Reading the interface between a minibinder and a DNA repair protein

The target is methylated-DNA--protein-cysteine methyltransferase from Thermotogota, a protein that repairs DNA by moving a methyl group from a damaged base onto one of its own cysteines. Its binding site spans helices and loops, where arginines and lysines surround glycines, serines, an alanine, a proline and a tyrosine.

Target sequence: MDCGFVSTKIGFVSVYVERGAVTRIEFAKKCEGKVSSEILKQLEQYFEGKRKTLDFPVRFSGTEFQKKVWNELRKIPYGKTVSYGELARKLNTSPRAIGQALKANPLPVYFPCHRVVAKGSIGGFSGGLEWKKMLLELERCNL

Starting binder, 74 residues: NNYMSKKAEERLRKIFKKAGYSEKEINEIVAFVDEEDRADAEFGFDLLIEELELKPGMEKLIKELKKLRKEVFQ

Modelled complex:
Amino acid sequence: MDCGFVSTKIGFVSVYVERGAVTRIEFAKKCEGKVSSEILKQLEQYFEGKRKTLDFPVRFSGTEFQKKVWNELRKIPYGKTVSYGELARKLNTSPRAIGQALKANPLPVYFPCHRVVAKGSIGGFSGGLEWKKMLLELERCNL
Amino acid sequence: NNYMSKKAEERLRKIFKKAGYSEKEINEIVAFVDEEDRADAEFGFDLLIEELELKPGMEKLIKELKKLRKEVFQ
């Protein structure tokens, strides 16, 4: 399995690649391997605050609902947030269903689940709240 | 070990039972918020409250749930 990593101010982020496409991104993990320099460059630039959009090839699986939610995340602009309720209303579903779909996101950052927050709080994040806080601060500071 | 005490779970079940929820619905609600980690449990409560806020006529249920949330996460 091809993999690589980038460094951030709070730890490592690993990227996993199959047949030229990113299949998984994980926080607080360091996977030493070989991945295209273009994929690593985009991630490095994102975490340095120099890139707002990730457009490398991806490959992922999930239910139709999960994919609908994840694709909708990419419409949330860099440095902006929406609530679970707002997204739930848009997709004609419940905040709980949104939360479950976001928890199952295999490609955080690419599908920017960190941009979905609870009303009055930061909400949850599968990588841990320290990573969510870092991502939100990174984007806010480089808007 | 789950973050929410059994006493708090019992209270949660009563709140929703009084509001007319089925046992199946209550079990699903409890399973959703019954997390080991404080932050995950708190998140579960926040999503549940936000879901109820999207529905008309839930003000009393929301008020009771917010009171329980405050007691659990103080």

The binder initially relies mostly on its third helix. Its Phe43 rests on target Tyr84, Gly123 and Gly124, while its Leu47, Leu48 and Leu54 gather around target Pro95 and Arg96. Binder Asp46 and Glu50 supply hydrogen bonds, and Glu51 forms a salt bridge with target Arg96. From the second helix, binder Phe32 reaches target Arg96 and Gln100.

Each step makes substitutions in the current lead, the best binder so far. All structures described here, and all gains, losses and ties, are computed rather than measured.

Following Ile49Gln, the complex with the target is predicted to be much more stable. Neither residue at this third-helix position keeps a steady contact with the target. Elsewhere, binder Ile29, Asp46 and Glu50 gain packing against target Arg96, Ala118 and Lys119, respectively, while binder Glu51 loses its packing on Arg96 but keeps the salt bridge. The benefit seems indirect, perhaps a change in how the helix sits. This variant becomes the current lead.

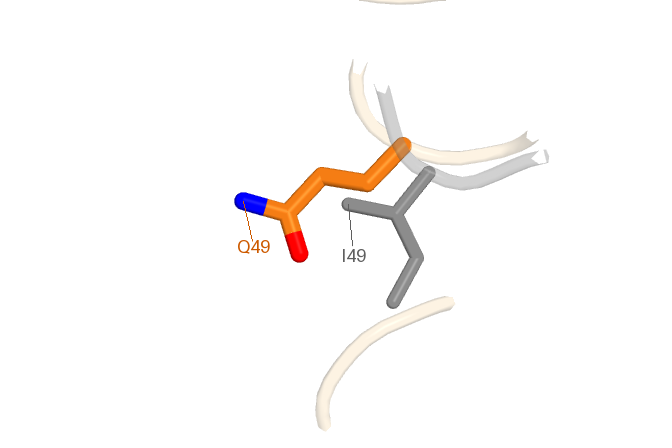
Ile49Gln, with the old side chain gray and the new one orange; target residues, blue in close-ups, are too distant to appear here. Only one of the repeated predictions is pictured each time, with dashes for its possible hydrogen bonds; some don't hold up in repeat predictions, and the text doesn't count them.

Glu28Ile with Leu54Phe: a much worse binder, by prediction. In the lead, Glu28 on the second helix only grazes target Arg96, while Leu54 fits against target Gly85, Arg89 and Pro95. The variant cannot be placed reliably on the target. A ring may be too bulky at position 54, but either substitution could be responsible, and both are dropped.

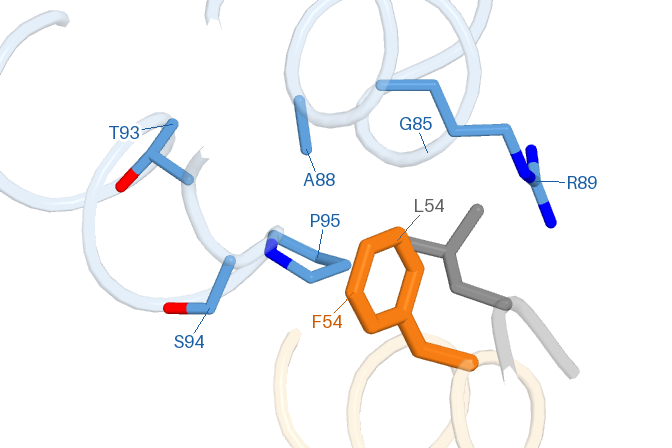
Leu54Phe near target Gly85, Arg89 and Pro95.

In this step, Glu51Tyr renders the modelled binder far less sticky toward the target. The glutamate lies against target Pro95 and pairs with the positive charge of Arg96; with tyrosine, no convincing bound arrangement emerges. Trading that charge pair for a large neutral ring is the likely cost. Glu51 stays.

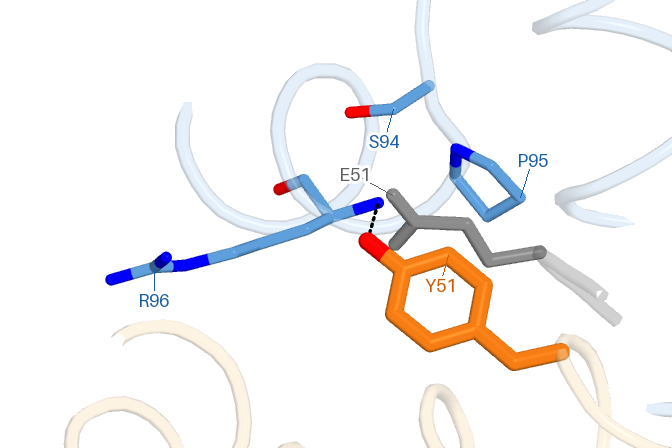
Glu51Tyr beside target Ser94, Pro95 and Arg96.

Once Asp40Glu and Glu53Tyr are introduced together, binding is expected to increase relative to the current lead. Asp40 has no steady partner, whereas glutamate, longer by a methylene group, forms a salt bridge with target Lys103. Further along the third helix, Tyr53 lies against target Lys119, which Glu53 only brushes. Binder Phe43 also gains target Gly99, and binder Glu50 shifts its packing from target Lys119 to Tyr84. The credit cannot be divided here, and both substitutions are carried forward.

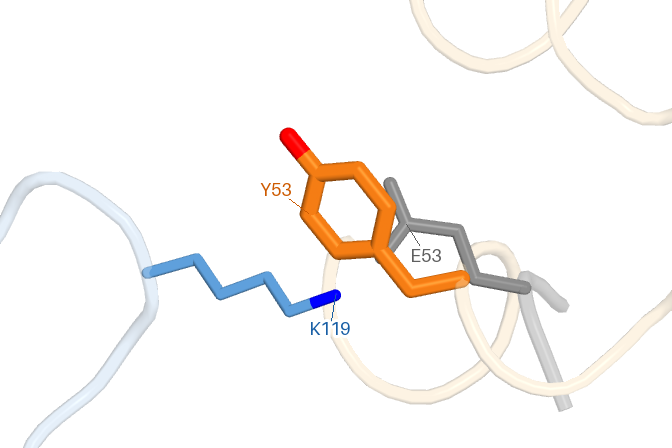
Glu53Tyr beside target Lys119.

Following Tyr53Phe, the computed complex is less stable. Both rings rest on target Lys119, so the contacts do not explain the difference. The tyrosine hydroxyl may suit the polar surroundings of a lysine better than a bare ring does. The lead keeps Tyr53.

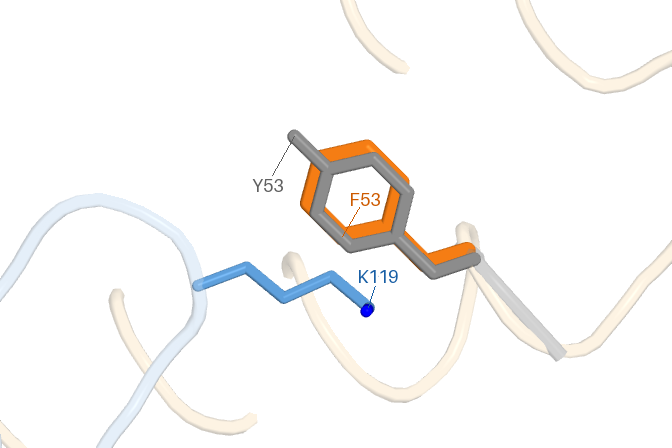
Tyr53Phe beside target Lys119.

Leu47Phe with Leu54Ile: a much worse predicted binder. Leu47 nestles among target Tyr84, Pro95 and Arg96, and Leu54 meets target Gly85, Arg89 and Pro95. The variant has no dependable placement. Extra bulk at 47 or branching near the backbone at 54 could spoil the fit around the proline, and neither is kept.

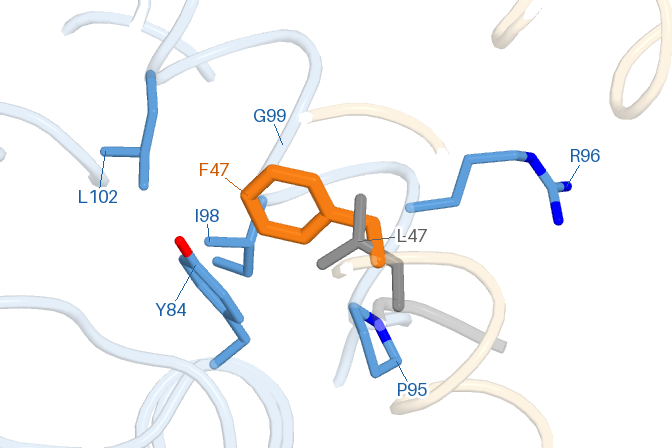
Leu47Phe among target Tyr84, Pro95, Arg96 and Gly99.

Here, Phe32Val is predicted to make the binder stickier toward the target. The smaller side chain on the second helix keeps its contact with target Arg96 and gives up Gln100. Binder Glu28 now forms a salt bridge with that arginine, and binder Glu51 hydrogen-bonds to its backbone. Meanwhile, binder Leu47 trades target Pro95 for Gly99, and binder Leu48 leaves Arg96. Removing the ring plausibly lets the arginine settle among acidic partners. Val32 joins the current lead.

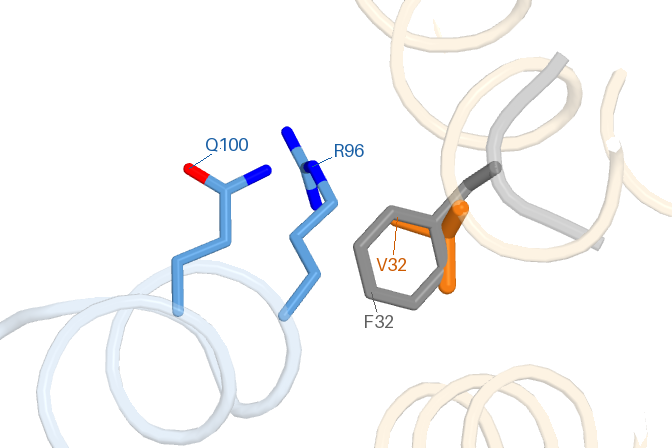
Phe32Val near target Arg96 and Gln100.

Once Glu50Tyr is considered, binding is expected to fall far below that of the lead. Glu50 hydrogen-bonds to target Ser83 and to the backbone of Gly85 and Lys119, while touching Tyr84, Pro95 and Ala118. Tyrosine yields no trustworthy complex, probably because its ring cannot reproduce the bonds of a carboxylate in this confined spot. Glu50 is retained.

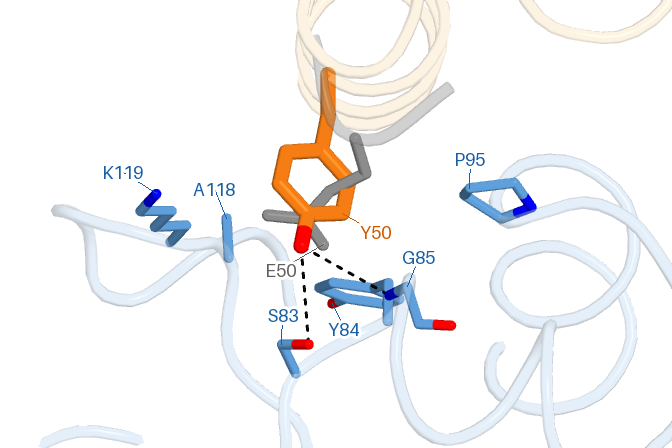
Glu50Tyr among target Ser83, Tyr84, Gly85 and Lys119.

Following Asn1Gln, the modelled complex is about equally stable. Neither amide, in the loop at the binder's amino terminus, makes lasting contact with the target, so the extra length has little to act on. The lead is unchanged.

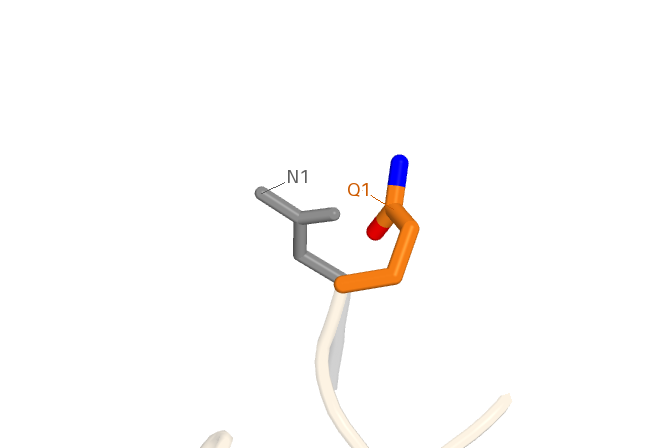
Asn1Gln, with no target residue near enough to draw.

Phe43Leu with Glu51Phe: a far weaker binder in the prediction. Phe43 covers target Tyr84, Gly99, Gly123 and Gly124, and Glu51 holds both the side chain and the backbone of target Arg96. The variant finds no clear seat on the target. Losing either the broad ring or the charge could account for this, and the pair is discarded.

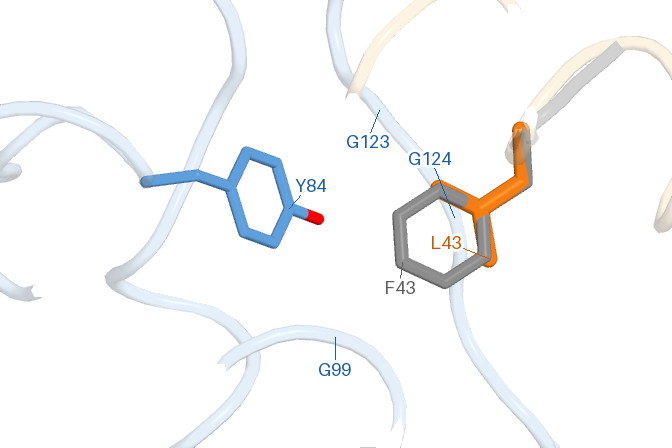
Phe43Leu, overlaid on the earlier design's pose, with target Tyr84, Gly99, Gly123 and Gly124.

In this step, Glu50Gln leaves the modelled binder much less sticky, and its position on the target becomes uncertain. Glutamine is nearly the same size as glutamate, but it is neutral and replaces an accepting oxygen with a hydrogen-bond donor. This suggests that target Ser83 and the backbone at Gly85 and Lys119 favor a carboxylate specifically. The lead keeps Glu50.

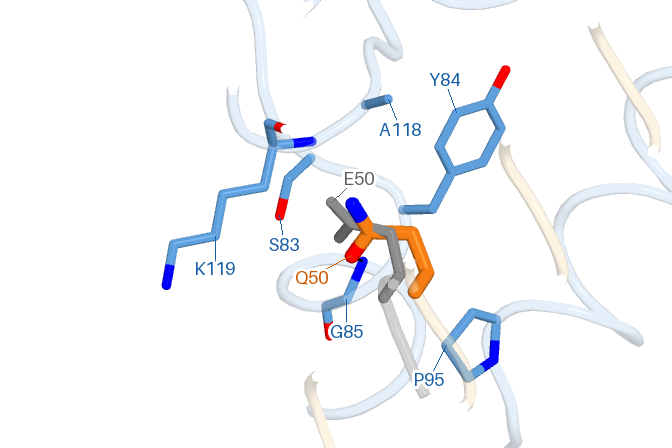
Glu50Gln among target Ser83, Gly85, Ala118 and Lys119.

With Phe43Lys in place, binding is expected to decrease sharply relative to the lead. No reliable complex is obtained. Glycines have no side chain, so target Gly99, Gly123 and Gly124 expose backbone on which a ring can lie beside Tyr84. A flexible, charged lysine probably covers this surface poorly, and it may be repelled by target Lys103. Phe43 stays.

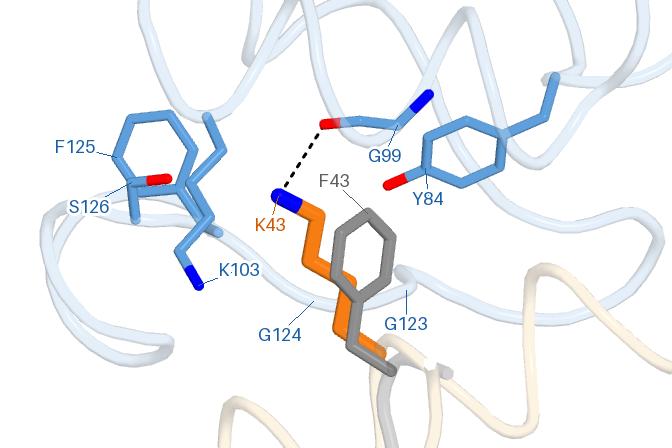
Phe43Lys near target Tyr84, Gly99, Lys103, Gly123 and Gly124.

Following Asp46Asn, the complex is predicted to be much less stable. Asparagine still touches target Ala118 but loses the hydrogen bond to Ser121. Binder Phe43 also slips off target Gly123, and binder Glu50 off target Tyr84 and Ala118. Aspartate, the stronger acceptor, may hold this target loop against the helix, and it remains in the lead.

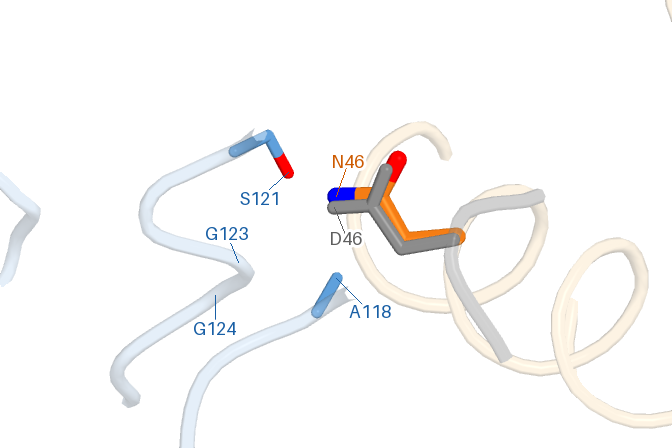
Asp46Asn beside target Ala118, Ser121, Gly123 and Gly124.

Glu50Asp: a much poorer binder, as computed. Aspartate preserves the charge, the bonds to the target backbone at Gly85 and Lys119, and the contact with Pro95. It loses the bond to target Ser83 and the packing on Tyr84 and Ala118, while binder Phe43 loses target Gly123. Taken with the glutamine and tyrosine results, this implies that position 50 needs reach as well as charge. The substitution is dropped.

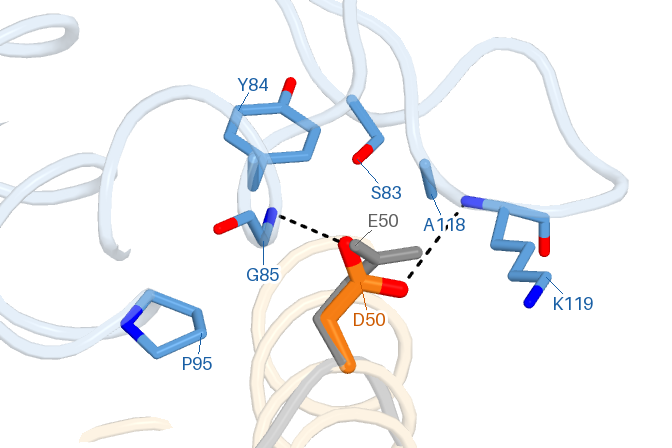
Glu50Asp among target Ser83, Tyr84, Gly85, Pro95, Ala118 and Lys119.

Here, Glu25Asp is predicted to leave the binder about as sticky as before. On the second helix, Glu25 only skims target Arg96, whereas aspartate forms a salt bridge with it. A new contact need not bring a gain, perhaps in this case because binder Glu28 and Glu51 already pair with that arginine. The lead keeps Glu25.

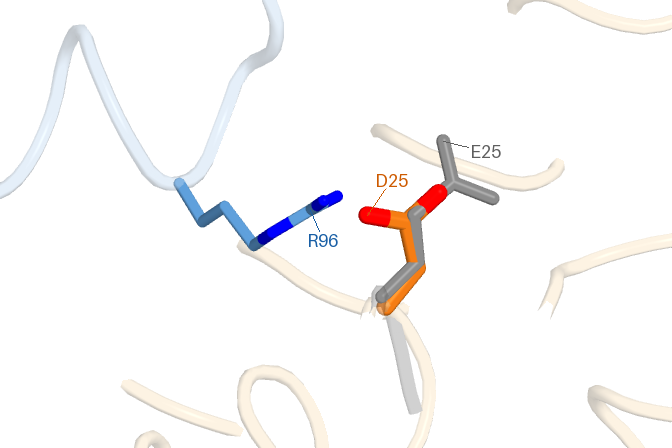
Glu25Asp beside target Arg96.

Once Glu51Asn is introduced, binding is expected to drop steeply from that of the lead. The variant has no well-defined bound position. Shorter and uncharged, asparagine cannot replace the salt bridge to target Arg96. Since a small polar residue fares badly here just as tyrosine does, lost charge is a likelier common cause than crowding. Glu51 is retained.

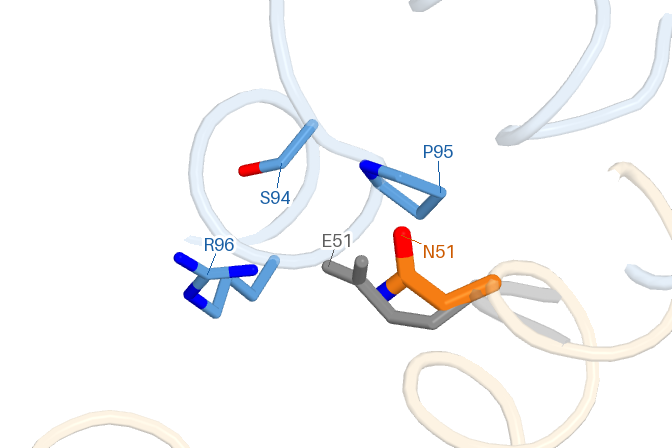
Glu51Asn, overlaid on the earlier design's pose, with target Ser94, Pro95 and Arg96.

Following Tyr53Lys, the modelled complex is far less stable. The new lysine hardly reaches target Lys119, against which the ring lies, and their like charges may repel. Binder Asp46 gains contact with target Gly123, but binder Phe43 loses it, and binder Glu50 loses its bond to the backbone of target Gly85. Tyr53 stays.

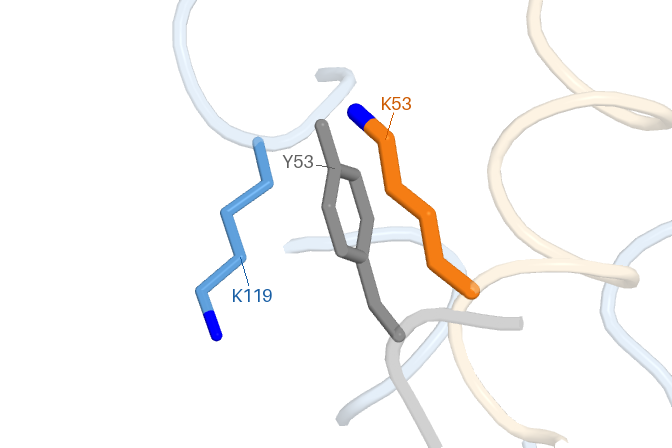
Tyr53Lys beside target Lys119.

Glu28Met with Asp46Ala: a much worse predicted binder. Methionine gives up the salt bridge to target Arg96, and alanine, whose side chain cannot hydrogen-bond, only brushes target Ala118 and Ser121. Packing against Arg96 also passes from binder Leu47 to Leu48. The earlier Asp46Asn result makes position 46 a suspect, but the share due to position 28 is unknown. Neither substitution is kept.

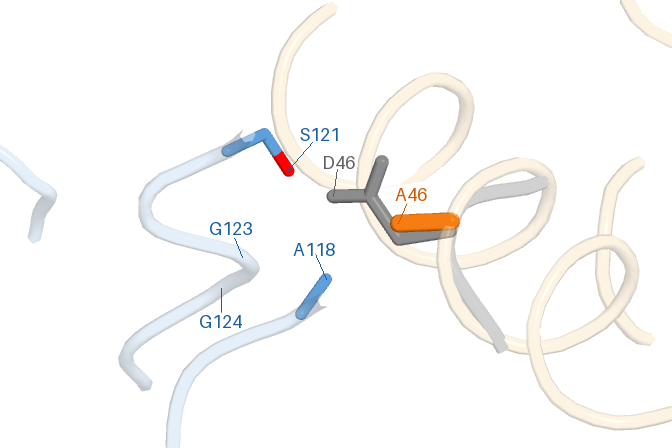
Asp46Ala beside target Ala118, Ser121, Gly123 and Gly124.

In this step, Leu47Trp renders the modelled binder far less sticky. Tryptophan keeps the contacts with target Tyr84, Arg96 and Gly99 and adds Gln100. However, binder Phe43 loses target Tyr84 and Gly99, and binder Asp46 loses its bond to target Ser121. The large ring appears to make room for itself at its neighbors' expense, and Leu47 is retained.

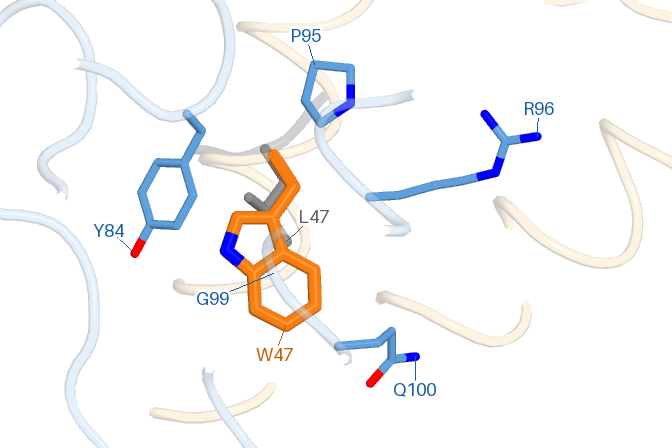
Leu47Trp among target Tyr84, Pro95, Arg96, Gly99 and Gln100.

The best design overall carries Phe32Val, Asp40Glu, Ile49Gln and Glu53Tyr. It is predicted to bind far better than the starting binder, and its interface is modelled with confidence.

Final sequence: NNYMSKKAEERLRKIFKKAGYSEKEINEIVAVVDEEDRAEAEFGFDLLQEELYLKPGMEKLIKELKKLRKEVFQ

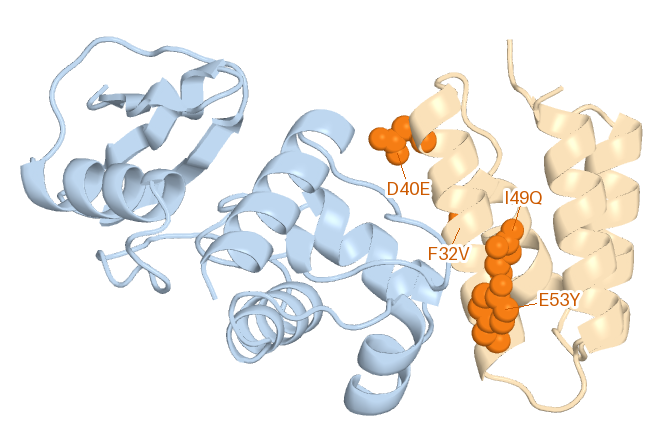
The whole final complex, with the target pale blue, the binder pale orange and side chains that differ from the start as orange spheres.

For this target, the predictions favor a binder helix with precisely placed acids. Glu50 meets target Ser83 and the backbone at Gly85 and Lys119, Asp46 bonds to target Ser121, and Glu51 pairs with target Arg96. Alongside them, the favored packing residues are a flat Phe43 over the target's glycines, a moderately sized Leu47 beside target Tyr84, and Tyr53, hydroxyl included, against target Lys119. Binder Leu54 adds packing and Glu28 and Glu40 add salt bridges, though none of these is tested alone. A small Val32 near target Arg96 is also favored, as is Gln49, which seems to act indirectly.

The predictions argue against neutralizing binder positions 46, 50 or 51, shortening Glu50, enlarging Leu47, or placing lysine at 43 or 53 against this already basic surface. They favor preserving the fit of these central residues over adding contacts that disturb it.